# A helical minibinder against YsnE

## The starting design

The target was the putative N-acetyltransferase YsnE from Pseudomonadota, possibly a single domain of it. All structures and binding effects described here were calculated, with none measured.

Target sequence: MYAIHQAVLPRDNEKVLSIFREYIAAAPVNLDYQQNEQEFEHLADKYALPDGTVLLIKKQDEVVGCGAFRRVDETVCEMKRVYVRPSERGHQLGEKLVTQLIQYAKESGYQRMCLDVLEKFESARRLYGQLGFKPCDPVSYNPIPGTHFLGRNL

Starting binder: MEKEIEKLRRMERELRELIEEIREIANKVEDEEEFDDYFRLMMLLAPVARKVEFRLRKLEKEEARRKRKR

In silico complex, binder last:
Amino acid sequence: MYAIHQAVLPRDNEKVLSIFREYIAAAPVNLDYQQNEQEFEHLADKYALPDGTVLLIKKQDEVVGCGAFRRVDETVCEMKRVYVRPSERGHQLGEKLVTQLIQYAKESGYQRMCLDVLEKFESARRLYGQLGFKPCDPVSYNPIPGTHFLGRNL
Amino acid sequence: MEKEIEKLRRMERELRELIEEIREIANKVEDEEEFDDYFRLMMLLAPVARKVEFRLRKLEKEEARRKRKR
Repeated sequence: MYAIHQAVLPRDNEKVLSIFREYIAAAPVNLDYQQNEQEFEHLADKYALPDGTVLLIKKQDEVVGCGAFRRVDETVCEMKRVYVRPSERGHQLGEKLVTQLIQYAKESGYQRMCLDVLEKFESARRLYGQLGFKPCDPVSYNPIPGTHFLGRNL
Repeated sequence: MEKEIEKLRRMERELRELIEEIREIANKVEDEEEFDDYFRLMMLLAPVARKVEFRLRKLEKEEARRKRKR
């Protein structure tokens, strides 16, 4: 029923932008500090092979979720934009998505994956803990109070 | 060490350029199956390019340290 595919940039730009904007609109806090429109104008800078990727979750032909990683340096990547549409939750899609992101990052030669996550995202924090993420120093700017910075070896 | 670093720099640059050339071809292809084939080539090359870079950066750091240690 569900499939996870790598987005192909720039061919899939519209699908990626659509689900990224859905993620931002669903966020319970203001995400303007991330300079989202600059990222959207230059998706390949962060997410094109060889340094990054975007995964899309499809239900048949409809994109219902996403997740990505970007390069921090030659050994470290940052996972970003992890989102599953609320109506599609309860099928372990977040776990499958993050597990695939971890695997692609390993295959790409990264040695660590980091992320940030808000305190209020309890389900995400539990999932990341189950997948081996632990507290670590930030790799990017996030001014939102209560943010957890997590990382794991790959 | 310096000759290995020069080879690795060339290899990394050439691998990244090759990936970009494949992407440019793929962007002009209309057939879905042909596009998928080109994308798969990019997926095969990407980890190679990144592993070459990792080795290059490691050796560059070691060489810099040795040059300062006299």

The 70-residue binder laid two helices across a surface made mostly of loops. Helix 1 met the target's Pro10 and its Leu49–Asp51 loop. Helix 2 ran from the target's Val8 and Arg11, past Leu49, Pro50 and Ser108, to a charged patch formed by Asp51, Arg71 and Glu74. Each trial mutated the running best, initially this design.

## The charged patch and its flanks

Trial 1 combined p.Arg23Val and p.Glu53Gln. Arg23, in helix 1, had hydrogen-bonded to the target's Leu49 backbone, and Glu53, in helix 2, had formed a salt bridge with target Arg71. Following these mutations, the complex showed impaired predicted binding. No reliable pose emerged, and losing either polar link could have been responsible.

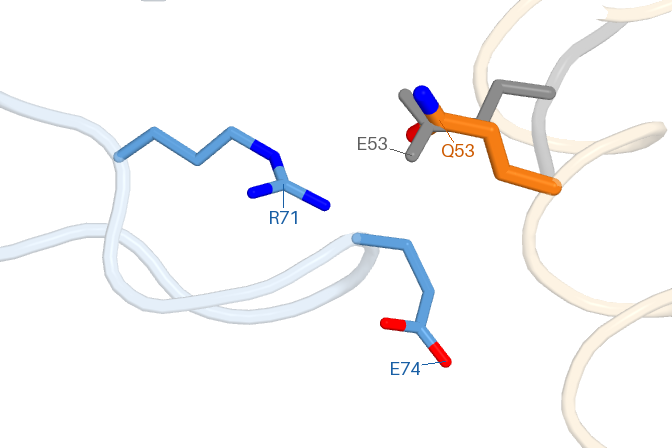
The p.Glu53Gln site near target Arg71 and Glu74, with the old side chain gray, the new one orange and target residues blue. Here and below, any dashes link polar atoms that lie close in one sampled model; a bond that most other predictions lack is treated as absent in the text.

Trial 2 made p.Met43Ser and p.Arg50Tyr in helix 2. Met43 had grazed target Gln6 and Leu49, while Arg50 had paired with target Asp51 and hydrogen-bonded to the Glu74 and Ser108 backbones. On a first computational pass, the pair seemed to hurt binding badly. The variant could not be placed with confidence, perhaps because tyrosine lacks arginine's charge and multiple hydrogen-bond donors.

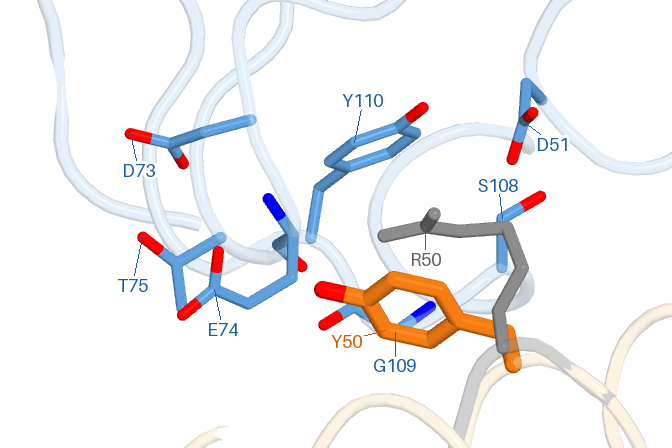
The p.Arg50Tyr variant laid onto the earlier design's pose, near target Asp51, Glu74 and Ser108.

Trial 3 tested p.Arg23His and p.Arg57Asn, replacing the hydrogen-bond partner of the target's Leu49 backbone and a helix 2 residue resting on target Glu74. In this variant, predicted recognition of the target was intact. His23 bonded to the target's Leu9 backbone and Asn57 to Glu74, so shorter polar side chains apparently sufficed.

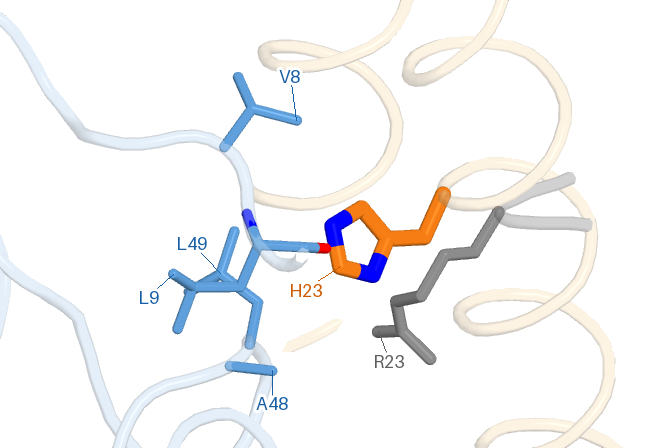
The p.Arg23His site beside target Leu9 and Leu49.

Trial 4 paired p.Arg16Tyr with p.Phe39Gln. Arg16, in helix 1, had formed a salt bridge with target Asp51, and Phe39, in helix 2, had lain against target Val8 and Leu49. Set against the running best, the variant was a weaker predicted binder. Its pose was uncertain, leaving the cause unresolved.

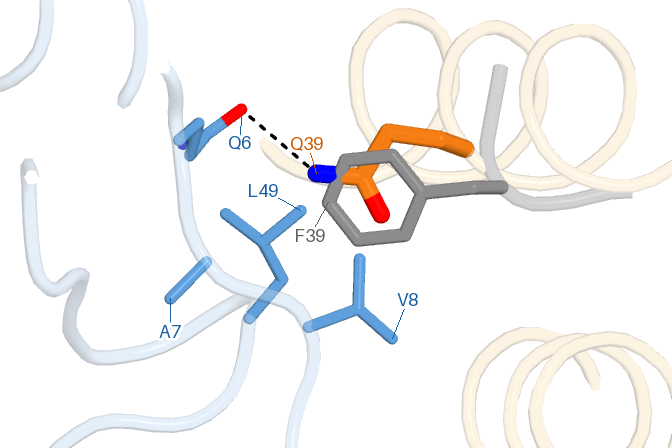
The p.Phe39Gln site near target Gln6, Val8 and Leu49.

Trial 5 introduced p.Lys51Leu and p.Glu53Gln. The binder's Lys51 had only brushed target Glu107 and Gly109, whereas Glu53 had paired with target Arg71. Binding was computed for the pair, which hurt it severely. No dependable pose was found. As in trial 1, losing the acid opposite Arg71 was a plausible contributor.

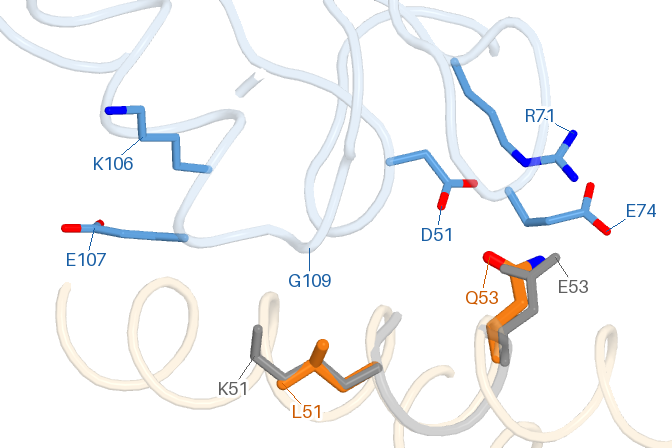
The p.Glu53Gln and p.Lys51Leu sites near target Arg71, Glu74 and Glu107.

Trial 6 made p.Glu32Asp and p.Arg50Pro. Glu32, early in helix 2, had formed a salt bridge with target Arg11, and Arg50 had linked several target loops. Given these mutations, the model expected greatly diminished binding. It settled on no clear pose. Proline probably strained the helix besides removing arginine's bonds, though the shorter acid may also have mattered.

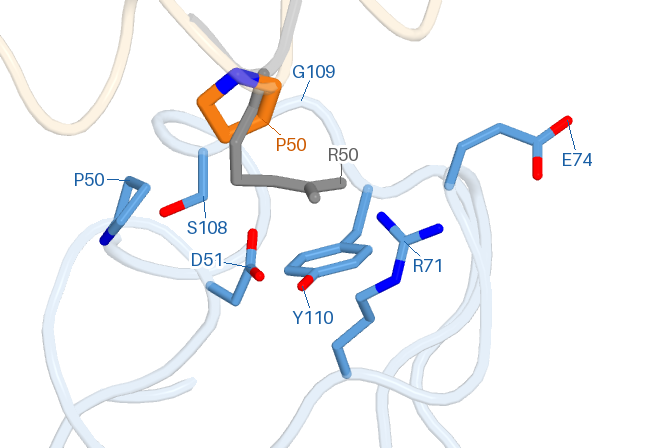
The p.Arg50Pro site near target Pro50, Asp51 and Ser108.

## The Val8, Leu49 and Ser108 loops

Trial 7 combined p.Phe39Asn and p.Ala46Ser in helix 2. Phe39 had covered target Val8 and Leu49, and Ala46 had sat against target Leu49 and Pro50. Following the mutations, the complex showed improved predicted binding, and both were carried forward. Asn39 hydrogen-bonded to the target's Gln6 backbone, while Ser46 kept alanine's contacts. The binder's Asn27 gained bonds to the target's Leu9 and Arg11 backbones, although Arg50 lost its salt bridge. Better pairing with exposed loop backbone may explain the gain, which neither mutation could claim alone.

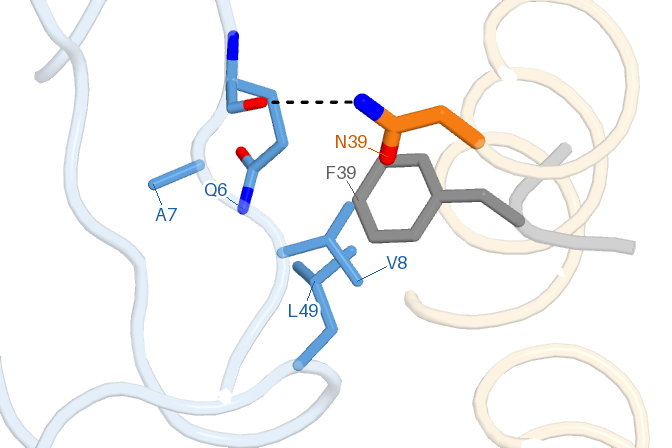
The p.Phe39Asn site beside target Gln6, Val8 and Leu49.

Trial 8 tested p.Arg16His and p.Phe35Trp. Arg16 had touched target Pro50 and paired with Asp51, and Phe35, in helix 2, had leaned on target Val8 and Arg11. At first look, the pair seemed binding-neutral in the model and was not kept. His16 retained Pro50 and Trp35 retained Val8, suggesting that the lost salt bridge was dispensable.

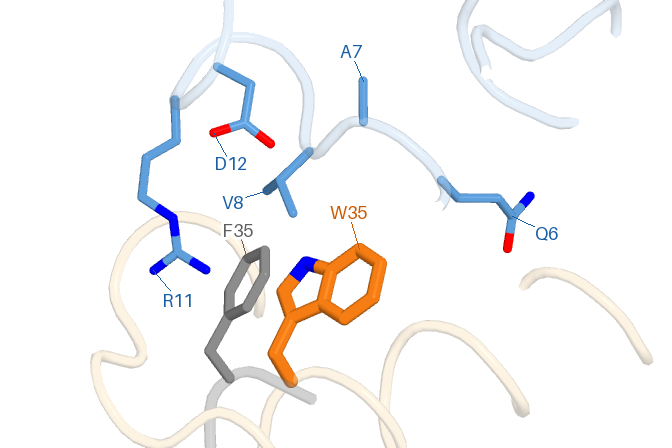
The p.Phe35Trp site near target Val8 and Arg11.

Trial 9 made p.Pro47His alone, midway along helix 2, where proline had rested against target Glu107 and Ser108. In this variant, predicted recognition was far better, and it became the running best. His47 hydrogen-bonded to the target's Glu107 and Gly109 backbones, made a main-chain bond with Ser108, and lay against Ser108 and Gly109. Removing proline probably eased the helix, while the larger ring covered more of the loop.

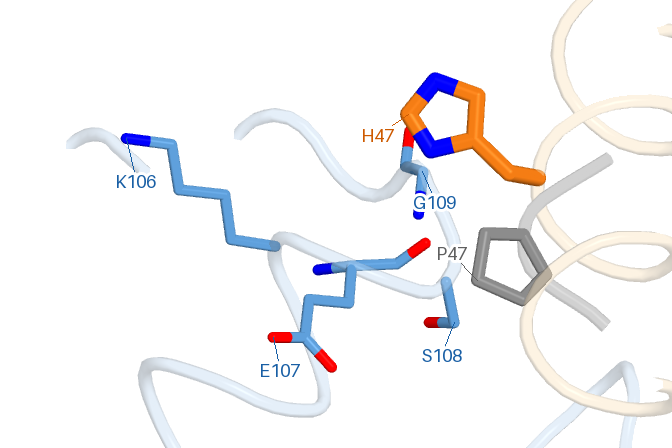
The p.Pro47His site beside target Glu107, Ser108 and Gly109.

Trial 10 paired p.Val29Ser with p.Met43Val. Val29, in the binder's connecting loop, had skimmed target Arg11, and Met43 now spanned target Leu49, Tyr104, Glu107 and Ser108. Against the running best, this variant was a weaker predicted binder. Ser29 made a backbone bond to Arg11, but Val43 missed Leu49. Methionine's reach across both surfaces may have been what was lacking.

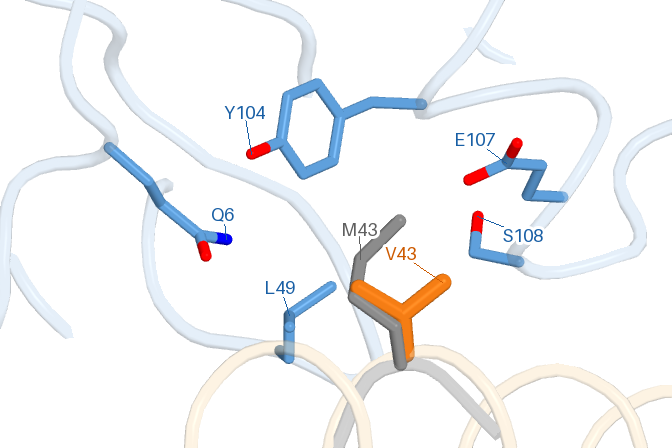
The p.Met43Val site near target Leu49, Tyr104 and Glu107.

## The ends of helix 2 and the Gln6 edge

Trial 11 introduced p.Arg68Gly near the binder's C-terminus, where arginine had no lasting target contact. Binding was computed for the mutation, which neither helped nor hurt, and it was dropped. Glycine made no steady contact either, consistent with a position outside the interface.

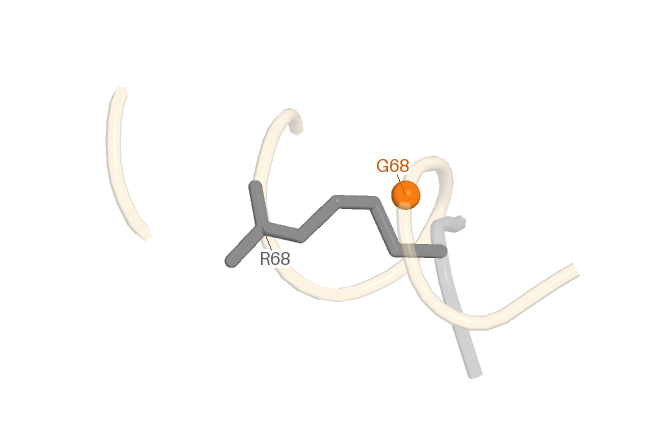
The p.Arg68Gly site, with no target residue close enough to draw.

Trial 12 made p.Phe35Val and p.Lys67Leu. Phe35 had pressed on target Val8 and Arg11, whereas Lys67 had no steady partner. Given this pair, the model expected improved binding, and both were carried forward. Val35 only grazed those residues and Leu67 stayed clear, but the binder's Glu32 regained its salt bridge with Arg11. The smaller side chain may have made room for that pairing, although the mutations were not tested separately.

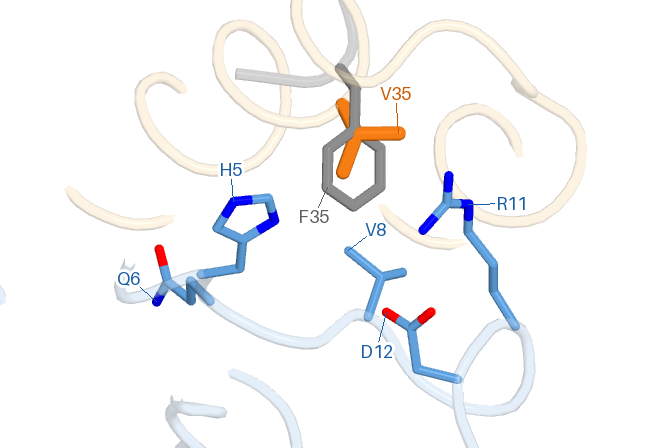
The p.Phe35Val site near target Val8 and Arg11.

Trial 13 tested p.Asn39Gln, lengthening the amide that had bonded to the target's Gln6 backbone. Following the mutation, predicted binding was essentially unchanged, so Asn39 stayed. Gln39 kept that bond and added one to the target's Ala7 backbone. Either amide appeared to fit, which cast suspicion on Tyr16 in trial 4, albeit in a different background.

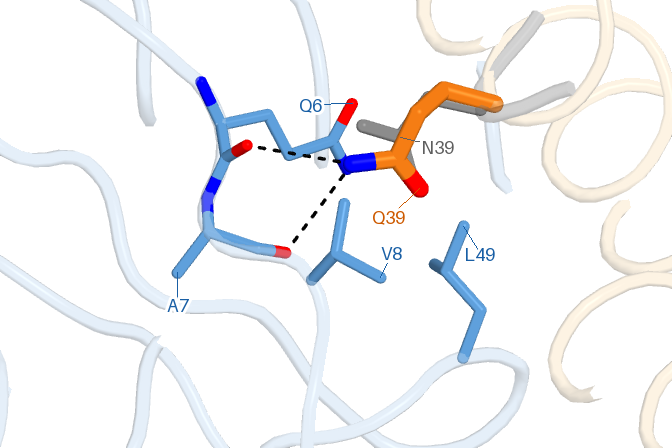
The p.Asn39Gln site beside target Gln6 and Ala7.

## The middle of helix 2

Trial 14 combined p.Met42Ile and p.Ser46Leu. Met42 had touched target Leu49, and Ser46 had nestled against target Pro50 and Ser108. A quick reading of the prediction was that the pair hurt binding greatly. Both new residues kept those partners, but in helix 1, Arg16 lost target Pro50 and Ile19 lost Leu49. Leucine's bulk may have shifted the binder out of a close fit.

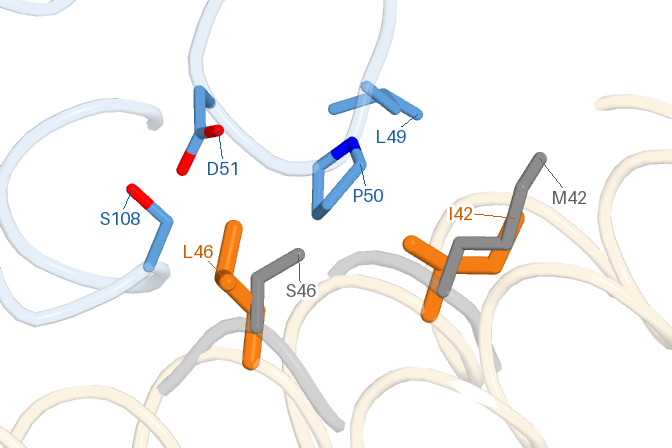
The p.Ser46Leu and p.Met42Ile sites near target Leu49, Pro50 and Ser108.

Trial 15 made p.His47Tyr, where histidine had both hydrogen-bonded to and covered the target's Glu107–Gly109 stretch. In this variant, predicted recognition was intact, and His47 was retained. Tyr47 kept the packing without the hydrogen bonds. The gain in trial 9 therefore probably owed more to ring packing or proline's removal than to those bonds.

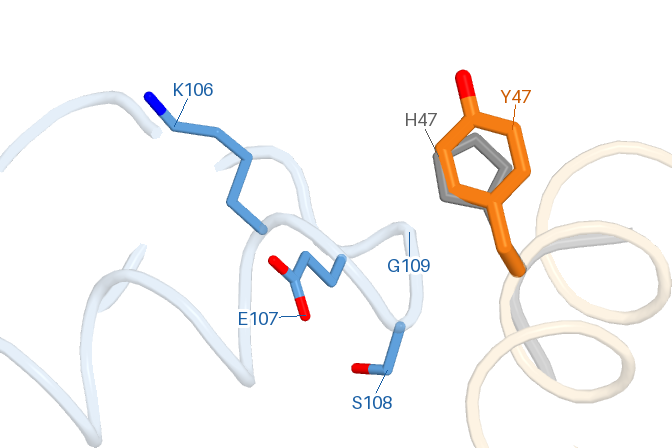
The p.His47Tyr site beside target Glu107, Ser108 and Gly109.

Trial 16 paired p.Arg50Asn with p.Phe54Thr. Arg50 had hydrogen-bonded to target Tyr110 and the Pro50 and Ser108 backbones, and Phe54 had covered target Thr75. Set against the running best, the variant was a far weaker predicted binder. Asn50 kept the Ser108 bond and found target Arg71 but lost Pro50 and Tyr110, while Thr54 scarcely reached the target. Both side chains were probably too short.

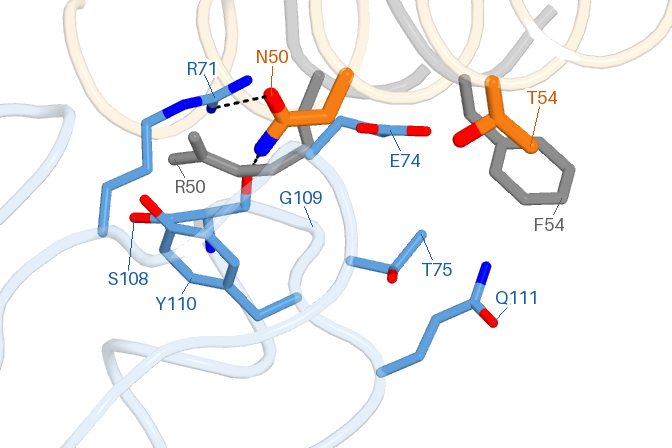
The p.Arg50Asn and p.Phe54Thr sites near target Arg71, Thr75, Ser108 and Tyr110.

## The Leu9 and Glu74 edges

Trial 17 introduced p.Arg23Gln and p.Glu53Tyr. Arg23 now bonded to the target's Leu9 backbone and touched Ala48, while Glu53 still paired with target Arg71. Binding was computed for the pair, which hurt it. Gln23 kept the Leu9 bond but lost Ala48, and Tyr53 merely rested on target Glu74. The missing salt bridge seemed the likelier cause, echoing trials 1 and 5.

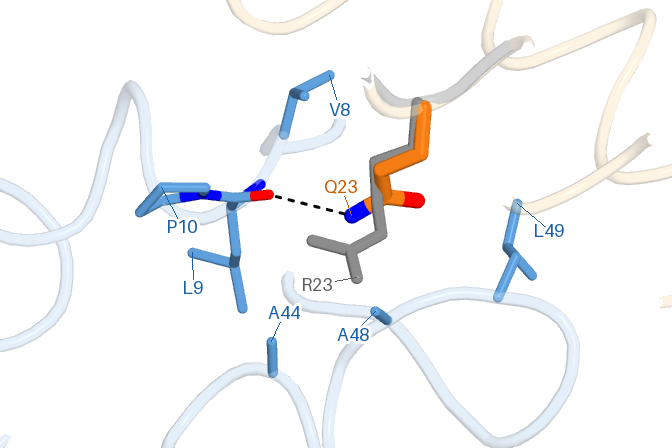
The p.Arg23Gln site near target Leu9 and Ala48.

Trial 18 made p.Arg23Val and p.Ser46Leu, replacing the binder's contact with target Leu9 and Ala48 and its small residue against target Pro50 and Ser108. Given these mutations, the model expected sharply diminished binding. Val23 made no hydrogen bond and hardly met the target. Leu46 kept serine's partners, but Arg16 and Ile19 lost the same contacts as in trial 14, again suggesting crowding.

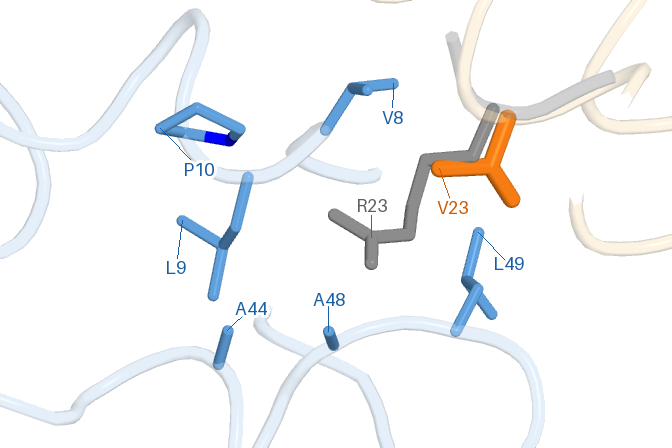
The p.Arg23Val site near target Val8, Leu9 and Leu49.

Trial 19 tested p.Arg40Lys and p.Arg57His in helix 2. Arg40 had no regular partner, and Arg57 had lain against target Glu74. Following the mutations, predicted binding was about the same, and neither was kept. Lys40 remained unengaged, while His57 hydrogen-bonded to Glu74 as asparagine had, so this edge seemed tolerant of polar substitutes.

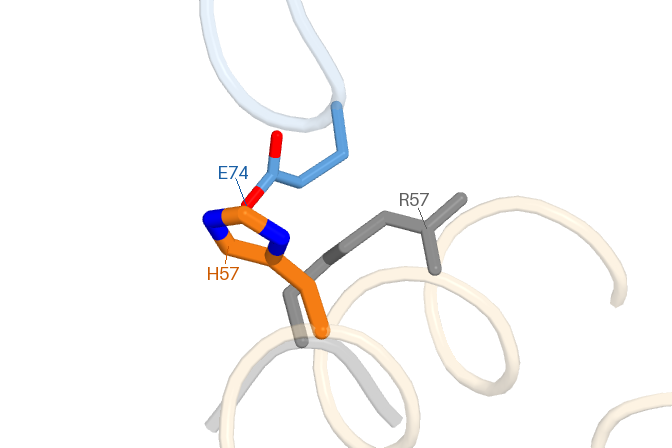
The p.Arg57His site beside target Glu74.

## The whole interface

The best design overall came from trial 12 and carried p.Phe35Val, p.Phe39Asn, p.Ala46Ser, p.Pro47His and p.Lys67Leu. Its predicted binding was far better than that of the starting design, and its interface was modelled with confidence.

Final binder: MEKEIEKLRRMERELRELIEEIREIANKVEDEEEVDDYNRLMMLLSHVARKVEFRLRKLEKEEARRLRKR

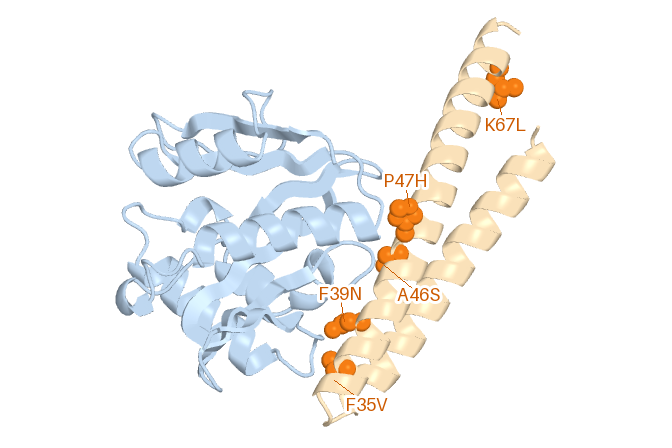
The final complex, with the target pale blue, the binder pale orange and side chains differing from the start shown as orange spheres.

The predictions favored an interface centered on helix 2. The clearest preference was for histidine or tyrosine over proline at binder position 47, against the target's Glu107–Gly109 stretch. Other preferences rested largely on paired mutations: a long Met43 spanning target Leu49 and Tyr104, a small residue at 46 against Pro50, Arg50 reaching between the target's loops, Glu53 opposite Arg71, and Phe54 over Thr75.

Along the target's Gln6–Arg11 stretch, the predictions favored polar groups that met the backbone: an amide at binder position 39, Asn27, and a hydrogen-bonding residue such as arginine or histidine at 23. Valine at 35 accompanied a useful-looking pairing of Glu32 with target Arg11. Binder positions 40, 57 and 68 tolerated the changes tried. The predictions argued against proline in the middle of helix 2, bulk at 46, valine at 23, shortening Met43, and replacing Arg50 or Glu53.